# Designing a nanobody against a UspA domain-containing protein

The target is a UspA domain-containing protein from Mesangiospermae.

Target sequence: MKKIVVVVEEVEAARAALQWALHNLLSYGDLIILLHVFPVTKPSSSVNKKQNNHNSITNNRKRALRLKGFESALSFKGLCDSFLSAKVQIIVKEGDQDGITIAAMVREIDASALVAGLHDESFLYKLIKSP

Starting nanobody, numbered sequentially along the chain: EVQLVESGGGLVQTGDSLRLSCAASGSIFSDDTMAWFRQAPGKQRELVARVASGGRTDYADFAKVRFTISRDTAKQTVYLQMSSLRPEDTAVYYCAVEQGLRTYWGQGTQVTVSS

Structure prediction before any mutation:
């Protein structure tokens, strides 16, 4: 059983990445993990520790981003439903946008592959072996 | 649009062999995946076997030993050779083409395996 991480974003390149994984990596009994990382929410104030104590506005923004991410992942899971053999799990995580969170999740999951859409509408995959 | 026609189903006895065929009409591309699924009464449709554009095959556990998928790309046809059939293989067998993120289905062919 392989664990294949597909990064979920609201761009066509991410759909191409999923399509490629389903056709080229998926085997019977494999697990597709749809991973969405939403950005860390920080208070707009630049100077005050009391901002950590402040407000439902930051918590509401975080909840909204998590919900939007989950909705995106559900849309992607729906695309997998036509591939009846695929087992699908969704993970939505707060983290950085430069790939460190994705790399940490790949290690935690013990993933065999990572597939992600690129900014230029292409996609990238990397075969990963357990550390 | 892709249309699929299965053939080769029927009533057979336990231990028999049977070959299913599925002919595709319309545009099938070299990177499309062709597959066989089955649905027994009261059960969910399940994968039997898949063949990808590069010829990579993939089988459900129950099918690995007894069933063989093959593809004739020139004829746009996929085959399922079934051997050592058992009553639990009784199902409607469906051909599918997985093109991009879309799946096209045939009408199905009934396979019935008697004791």
């Amino acid at each position: 059983m392989k664990k294949i991480v597909v990064v979920v974003e609201e761009v066509e390149a991410a759909r191409a990445a999923l399509q490629w994984a389903l056709h080229n990596l998926l085997s019977y009994g494999d697990l597709i993990i749809l991973l969405h990382v939403f950005p860390v929410t920080k208070p707009s104030s630049s100077v005050n520790k009391k901002q950590n104590n402040h407000n439902s506005i930051t918590n509401n923004r975080k909840r909204a981003l998590r919900l939007k991410g989950f909705e995106s992942a559900l849309s992607f899971k729906g695309l997998c439903d036509s591939f009846l053999s695929a087992k699908v799990q969704i993970i939505v995580k707060e983290g950085d946008q430069d790939g460190i969170t994705i790399a940490a999740m790949v290690r935690e999951i013990d993933a065999s592959a990572l597939v992600a859409g690129l900014h230029d509408e292409s996609f990238l995959y990397k075969l990963i072996k357990s550390p | 649009e892709v249309q699929l026609v299965e053939s080769g189903g029927g009533l057979v006895q336990t231990g028999d062999s049977l070959r299913l065929s599925c002919a595709a009409s319309g545009s099938i591309f070299s990177d499309d995946t062709m597959a066989w699924f089955r649905q027994a009464p009261g059960k969910q449709r399940e994968l039997v076997a898949r063949v990808a554009s590069g010829g990579r095959t993939d089988y459900a556990d129950f099918a690995k030993v007894r069933f063989t998928i093959s593809r004739d790309t020139a004829k746009q046809t996929v085959y399922l050779q079934m051997s050592s059939l058992r009553p639990e293989d009784t199902a409607v067998y469906y051909c599918a083409v997985e093109q991009g993120l879309r799946t096209y289905w045939g009408q199905g062919t009934q396979v019935t395996v008697s004791s």

All structures and binding effects described here are computed predictions, not measurements.

## 1. R50→Y, D58→S and L101→F

Replacing R50→Y, D58→S and L101→F in the binder gives a large predicted loss. In the starting nanobody's CDR2, R50 hydrogen-bonds to target S85, while D58 rests against target S27 and Y28 and bonds to the Y28 backbone. L101, in CDR3, touches target L18, Q19 and L79. The variant cannot be placed reliably, so no single replacement can be blamed. The starting sequence stays.

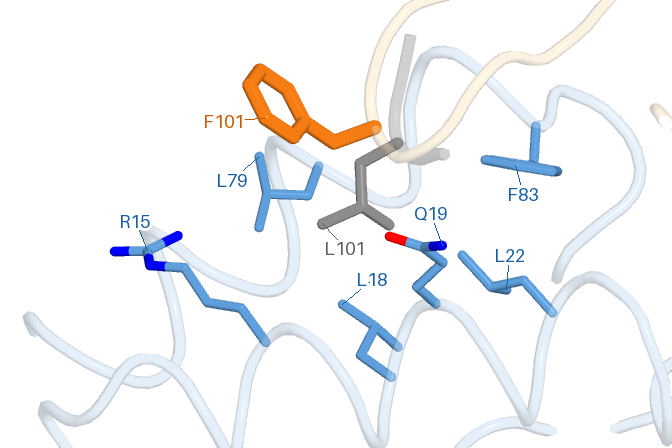
L101→F, overlaid on the earlier pose near target L18, Q19 and L79, with the old side chain gray, the new one orange and target residues blue. These views use one predicted model apiece and draw its polar contacts as dashes; the description keeps to bonds found in a majority of the models.

## 2. D31→G, G100→L and L101→I

With D31→G, G100→L and L101→I, predicted binding is greatly reduced. Beforehand, binder D31 in CDR1 only grazes target H23, while the backbone of G100 in CDR3 hydrogen-bonds to it. No dependable complex emerges. A side chain at 100 might distort that backbone, and isoleucine's early branch might fit poorly at 101.

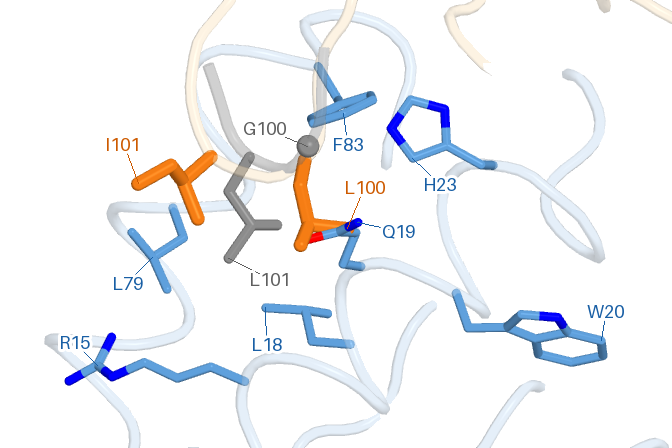
L101→I and G100→L, overlaid on the earlier pose near target Q19, H23 and L79.

## 3. L101→N

L101→N alone makes the nanobody much less likely to bind, by the model. The original leucine lies against a helical patch that includes target L18 and L79. Asparagine is similar in size but polar, and leaves the binding position uncertain. The patch probably offers little to repay an amide for shedding its water.

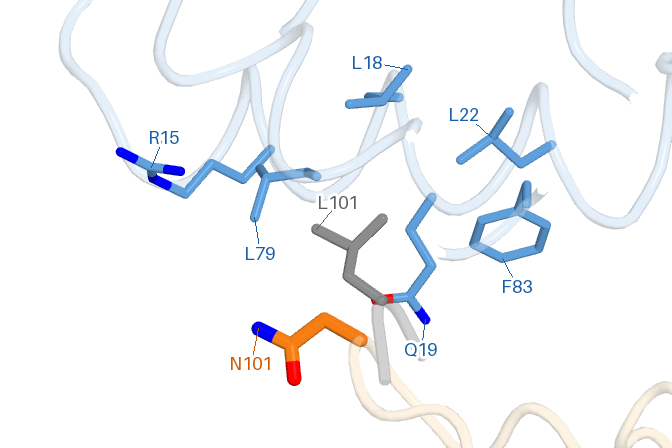
L101→N, overlaid on the earlier pose near target L18, Q19 and L79.

## 4. R56→G

R56→G is predicted to weaken binding sharply. This CDR2 arginine hydrogen-bonds to target S27 and to the backbone of target H23 and L26. Glycine has neither its reach nor its side-chain donors, and adds flexibility. The model finds no convincing arrangement, suggesting that arginine anchors the binder where the target helix becomes a loop.

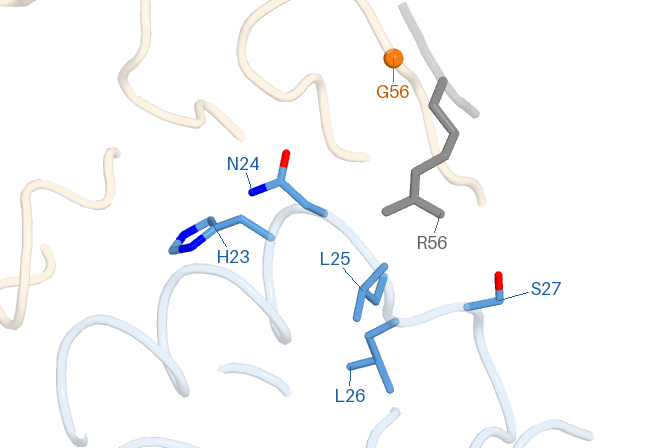
R56→G beside target H23, L26 and S27.

## 5. R56→H, G100→T and L101→Q

A large predicted loss follows R56→H, G100→T and L101→Q. The new contacts are uncertain. Histidine may be too short to reproduce arginine's bonds, threonine may disturb the backbone bond to target H23, and glutamine brings polarity toward target L18 and L79. The starting nanobody remains the best design so far.

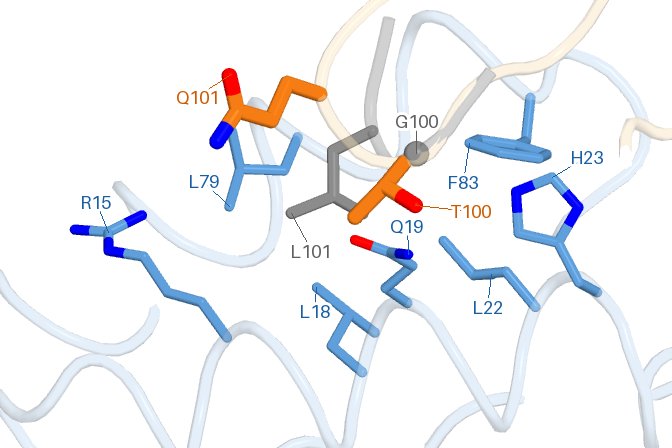
L101→Q and G100→T, overlaid on the earlier pose near target L18, H23 and L79.

## 6. E98→N

Predicted binding is improved by E98→N. Both the old and new CDR3 side chains lie against target F83, so the contacts alone do not explain the gain. A neutral amide may cost less to bury beside an aromatic ring than a charged carboxylate. N98 is carried forward.

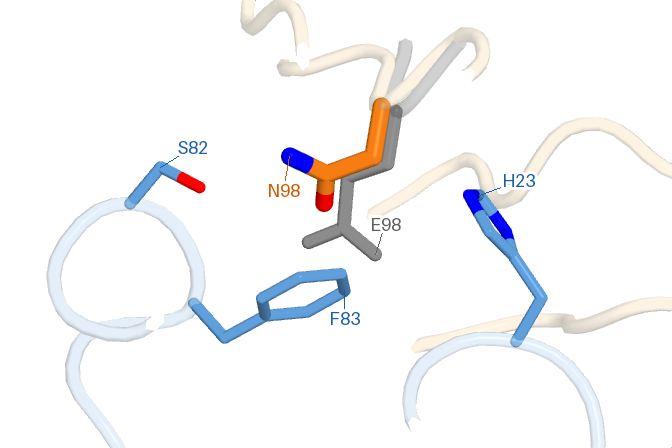
E98→N beside target H23, S82 and F83.

## 7. D31→T, R56→Q and T103→V

Together, D31→T, R56→Q and T103→V reduce predicted binding relative to design 6. Threonine at 31 grazes target H23 as aspartate did. Glutamine at 56 makes no lasting contact, and valine at 103, in CDR3, only brushes target S82, where threonine packed. Binder T33 gains contact with target F83, and binder R50 trades its bond to target S85 for one to the target L26 backbone. Losing the R56 bonds is a plausible cause, though it is not isolated here.

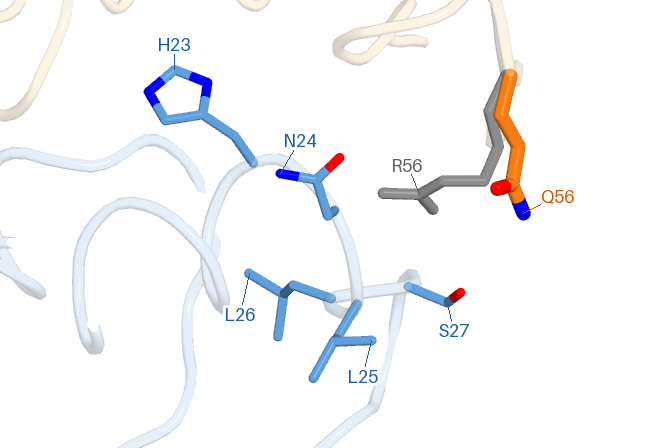
R56→Q beside target H23, L26 and S27.

## 8. L101→V

Shortening the side chain with L101→V produces a large predicted loss. In design 6, leucine reaches target R15, L18, Q19 and L79, whereas valine reaches only L79. Binder G100 also loses its bond to target H23, and binder T103 its packing against target S82. New bonds from binder S53 and N98 to target N24 and H23, respectively, do not compensate. Position 101 appears to need reach as well as nonpolar character.

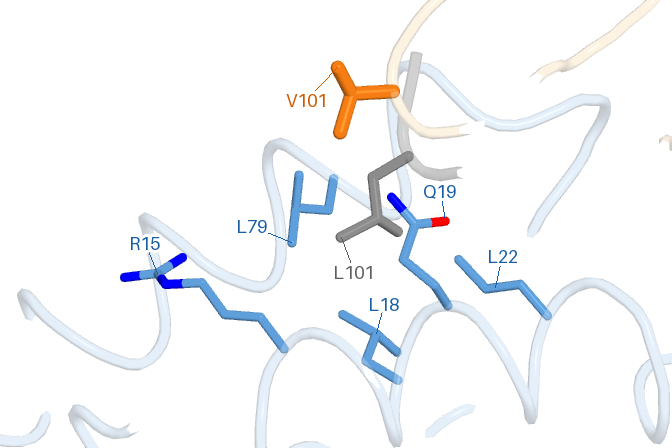
L101→V beside target R15, L18, Q19 and L79.

## 9. T33→E, G100→V and L101→E

The design with T33→E, G100→V and L101→E is far less likely to bind, by the model. Binder T33, in CDR1, and the G100 backbone both previously bond to target H23. Changing both may disrupt that arrangement, while glutamate at 101 brings charge to a largely nonpolar patch. Without a trustworthy complex, these remain inferences.

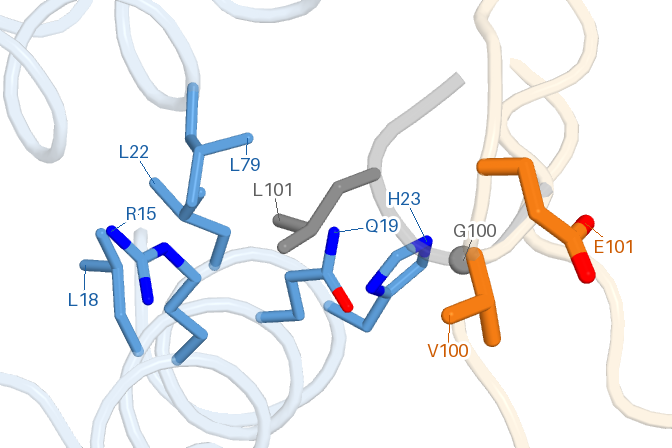
L101→E and G100→V beside target L18, H23 and L79.

## 10. D31→E, R56→I and Y59→F

Predicted binding falls steeply with D31→E, R56→I and Y59→F. Binder D31 and Y59 (CDR2) only skim target H23 and Y28, respectively, whereas R56 supplies hydrogen bonds that isoleucine cannot. Position 56 is therefore the likeliest cause, although the variant's placement is unresolved.

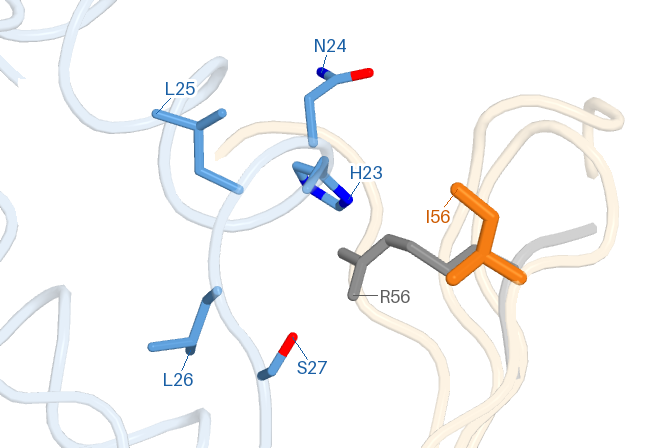
R56→I, overlaid on the earlier pose near target H23, L26 and S27.

## 11. T33→S, R56→L and G100→A

T33→S, R56→L and G100→A are predicted to weaken binding greatly. Serine keeps a hydroxyl that could bond to target H23, and alanine adds only a methyl group, though even that restricts the backbone. Leucine cannot replace arginine's polar bonds to the target loop. No reliable structure is available to help separate these effects.

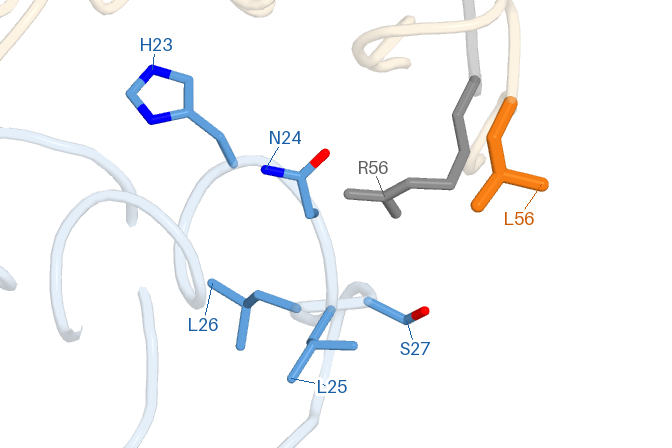
R56→L beside target H23, L26 and S27.

## 12. T33→L

On its own, T33→L causes a large predicted loss. Threonine's hydrogen bond to target H23 gives way to packing against target H23 and F83. Binder N98 picks up a bond to that histidine, but binder R50 and R56 lose theirs to target S85 and S27, respectively. The extra bulk may shift neighbouring contacts out of alignment. Design 6 is still the best design so far.

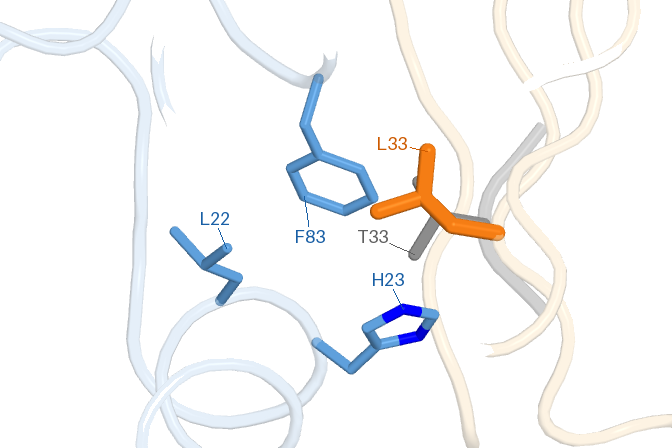
T33→L beside target L22, H23 and F83.

## 13. L101→F

On its own, L101→F brings a predicted gain. Phenylalanine keeps leucine's contacts with target L18, Q19 and L79, and touches L22 in place of R15. The backbones of binder D31 and S53 gain bonds to target H23, and S53 also bonds to target N24, although binder T103 loses its packing against target S82.

The ring probably fills the helical patch more fully. The predicted loss in design 1 thus more likely reflects R50→Y or D58→S, though that design also had E98. F101 is kept alongside N98.

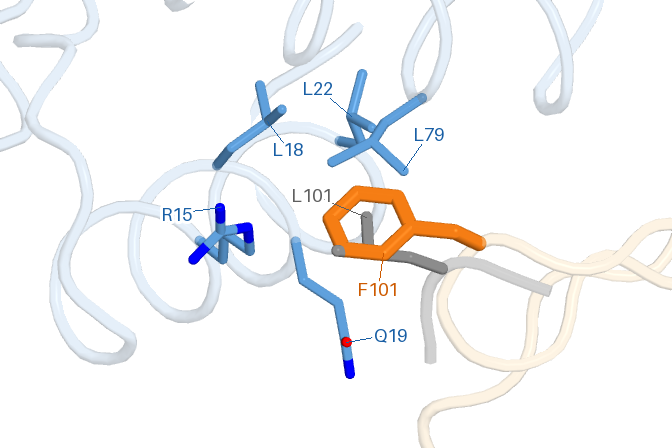
L101→F beside target L18, Q19, L22 and L79.

## 14. T33→S, R50→L and N98→R

Against design 13, T33→S, R50→L and N98→R greatly reduce predicted binding. Before the change, binder T33 and N98 both touch target F83, while binder R50 touches target L26 and bonds to S85. Serine offers less packing surface, leucine cannot make the S85 bond, and arginine adds bulk and charge near F83. Any could contribute, and the model cannot settle on a complex.

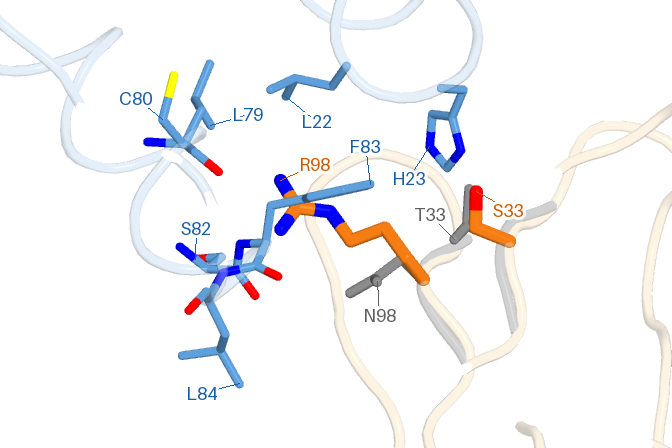
N98→R and T33→S, overlaid on the earlier pose near target H23, S82 and F83.

## 15. D31→I, T33→I and N98→R

D31→I, T33→I and N98→R give a large predicted loss. Binder D31 bonds to target H23 through its backbone, which isoleucine could in principle preserve, but isoleucine at 33 lacks threonine's hydroxyl. The new contacts cannot be trusted. N98→R recurs from design 14, which casts suspicion on it, yet both designs also alter position 33.

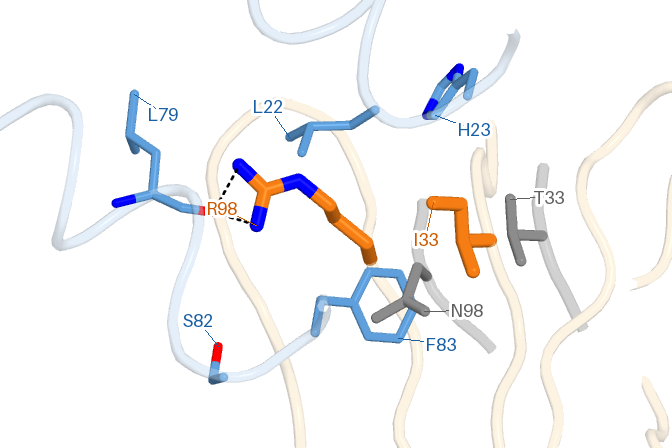
N98→R and T33→I beside target H23, S82 and F83.

## 16. A52→N, N98→I and T103→S

A52→N, N98→I and T103→S are predicted to strengthen binding over design 13. In CDR2, alanine hardly reaches target H23, whereas asparagine bonds to its backbone and to target N24. Isoleucine at 98 extends the packing from target F83 to H23 and S82. Serine at 103 rests against target S82, where threonine bonded to the backbone.

Binder S53 loses its contacts with target H23 and N24, so N52 may be taking over its role. No single replacement can be credited, and all are kept.

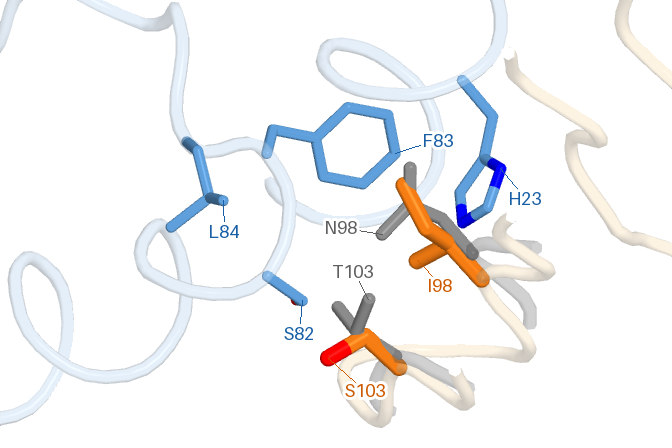
N98→I and T103→S beside target H23, S82 and F83.

## What the predictions favor

Design 16 is the best overall, with a large predicted gain over the start and a confidently modelled interface. Its net replacements are A52→N, E98→I, L101→F and T103→S.

Final nanobody: EVQLVESGGGLVQTGDSLRLSCAASGSIFSDDTMAWFRQAPGKQRELVARVNSGGRTDYADFAKVRFTISRDTAKQTVYLQMSSLRPEDTAVYYCAVIQGFRSYWGQGTQVTVSS

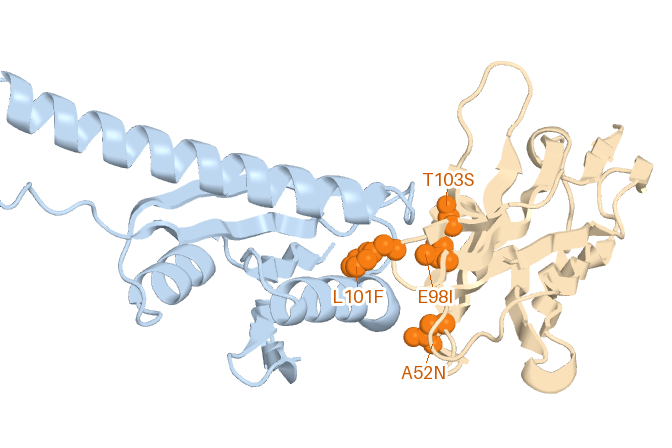
The final complex, with the target pale blue, the binder pale orange and side chains that differ from the start as orange spheres.

The predictions favor a large nonpolar side chain at binder position 101, against target L18, L22 and L79. Phenylalanine is preferred to leucine, while shorter valine and polar asparagine are disfavored. At binder position 98, beside target F83, they favor an uncharged residue: asparagine, or isoleucine in company with N52 and S103.

From target H23 to S27, they favor well-placed hydrogen bonds, supplied by the binder's long R56, small T33, N52 and the G100 backbone. Arginine is preferred at 56 even though it ends up near the like charge of target K2. Keeping glycine at 100 seems prudent, although it is never replaced alone.

Binder R50 and D58 add bonds to target S85 and Y28. The framework contributes contacts that no replacement tests: F37 and W105 against target L84, L47 against target S85, and A60 and D61 against target Y28. The clearest things to avoid, by the model, are removing R56, putting a bulky nonpolar residue at 33, and making position 101 smaller or polar.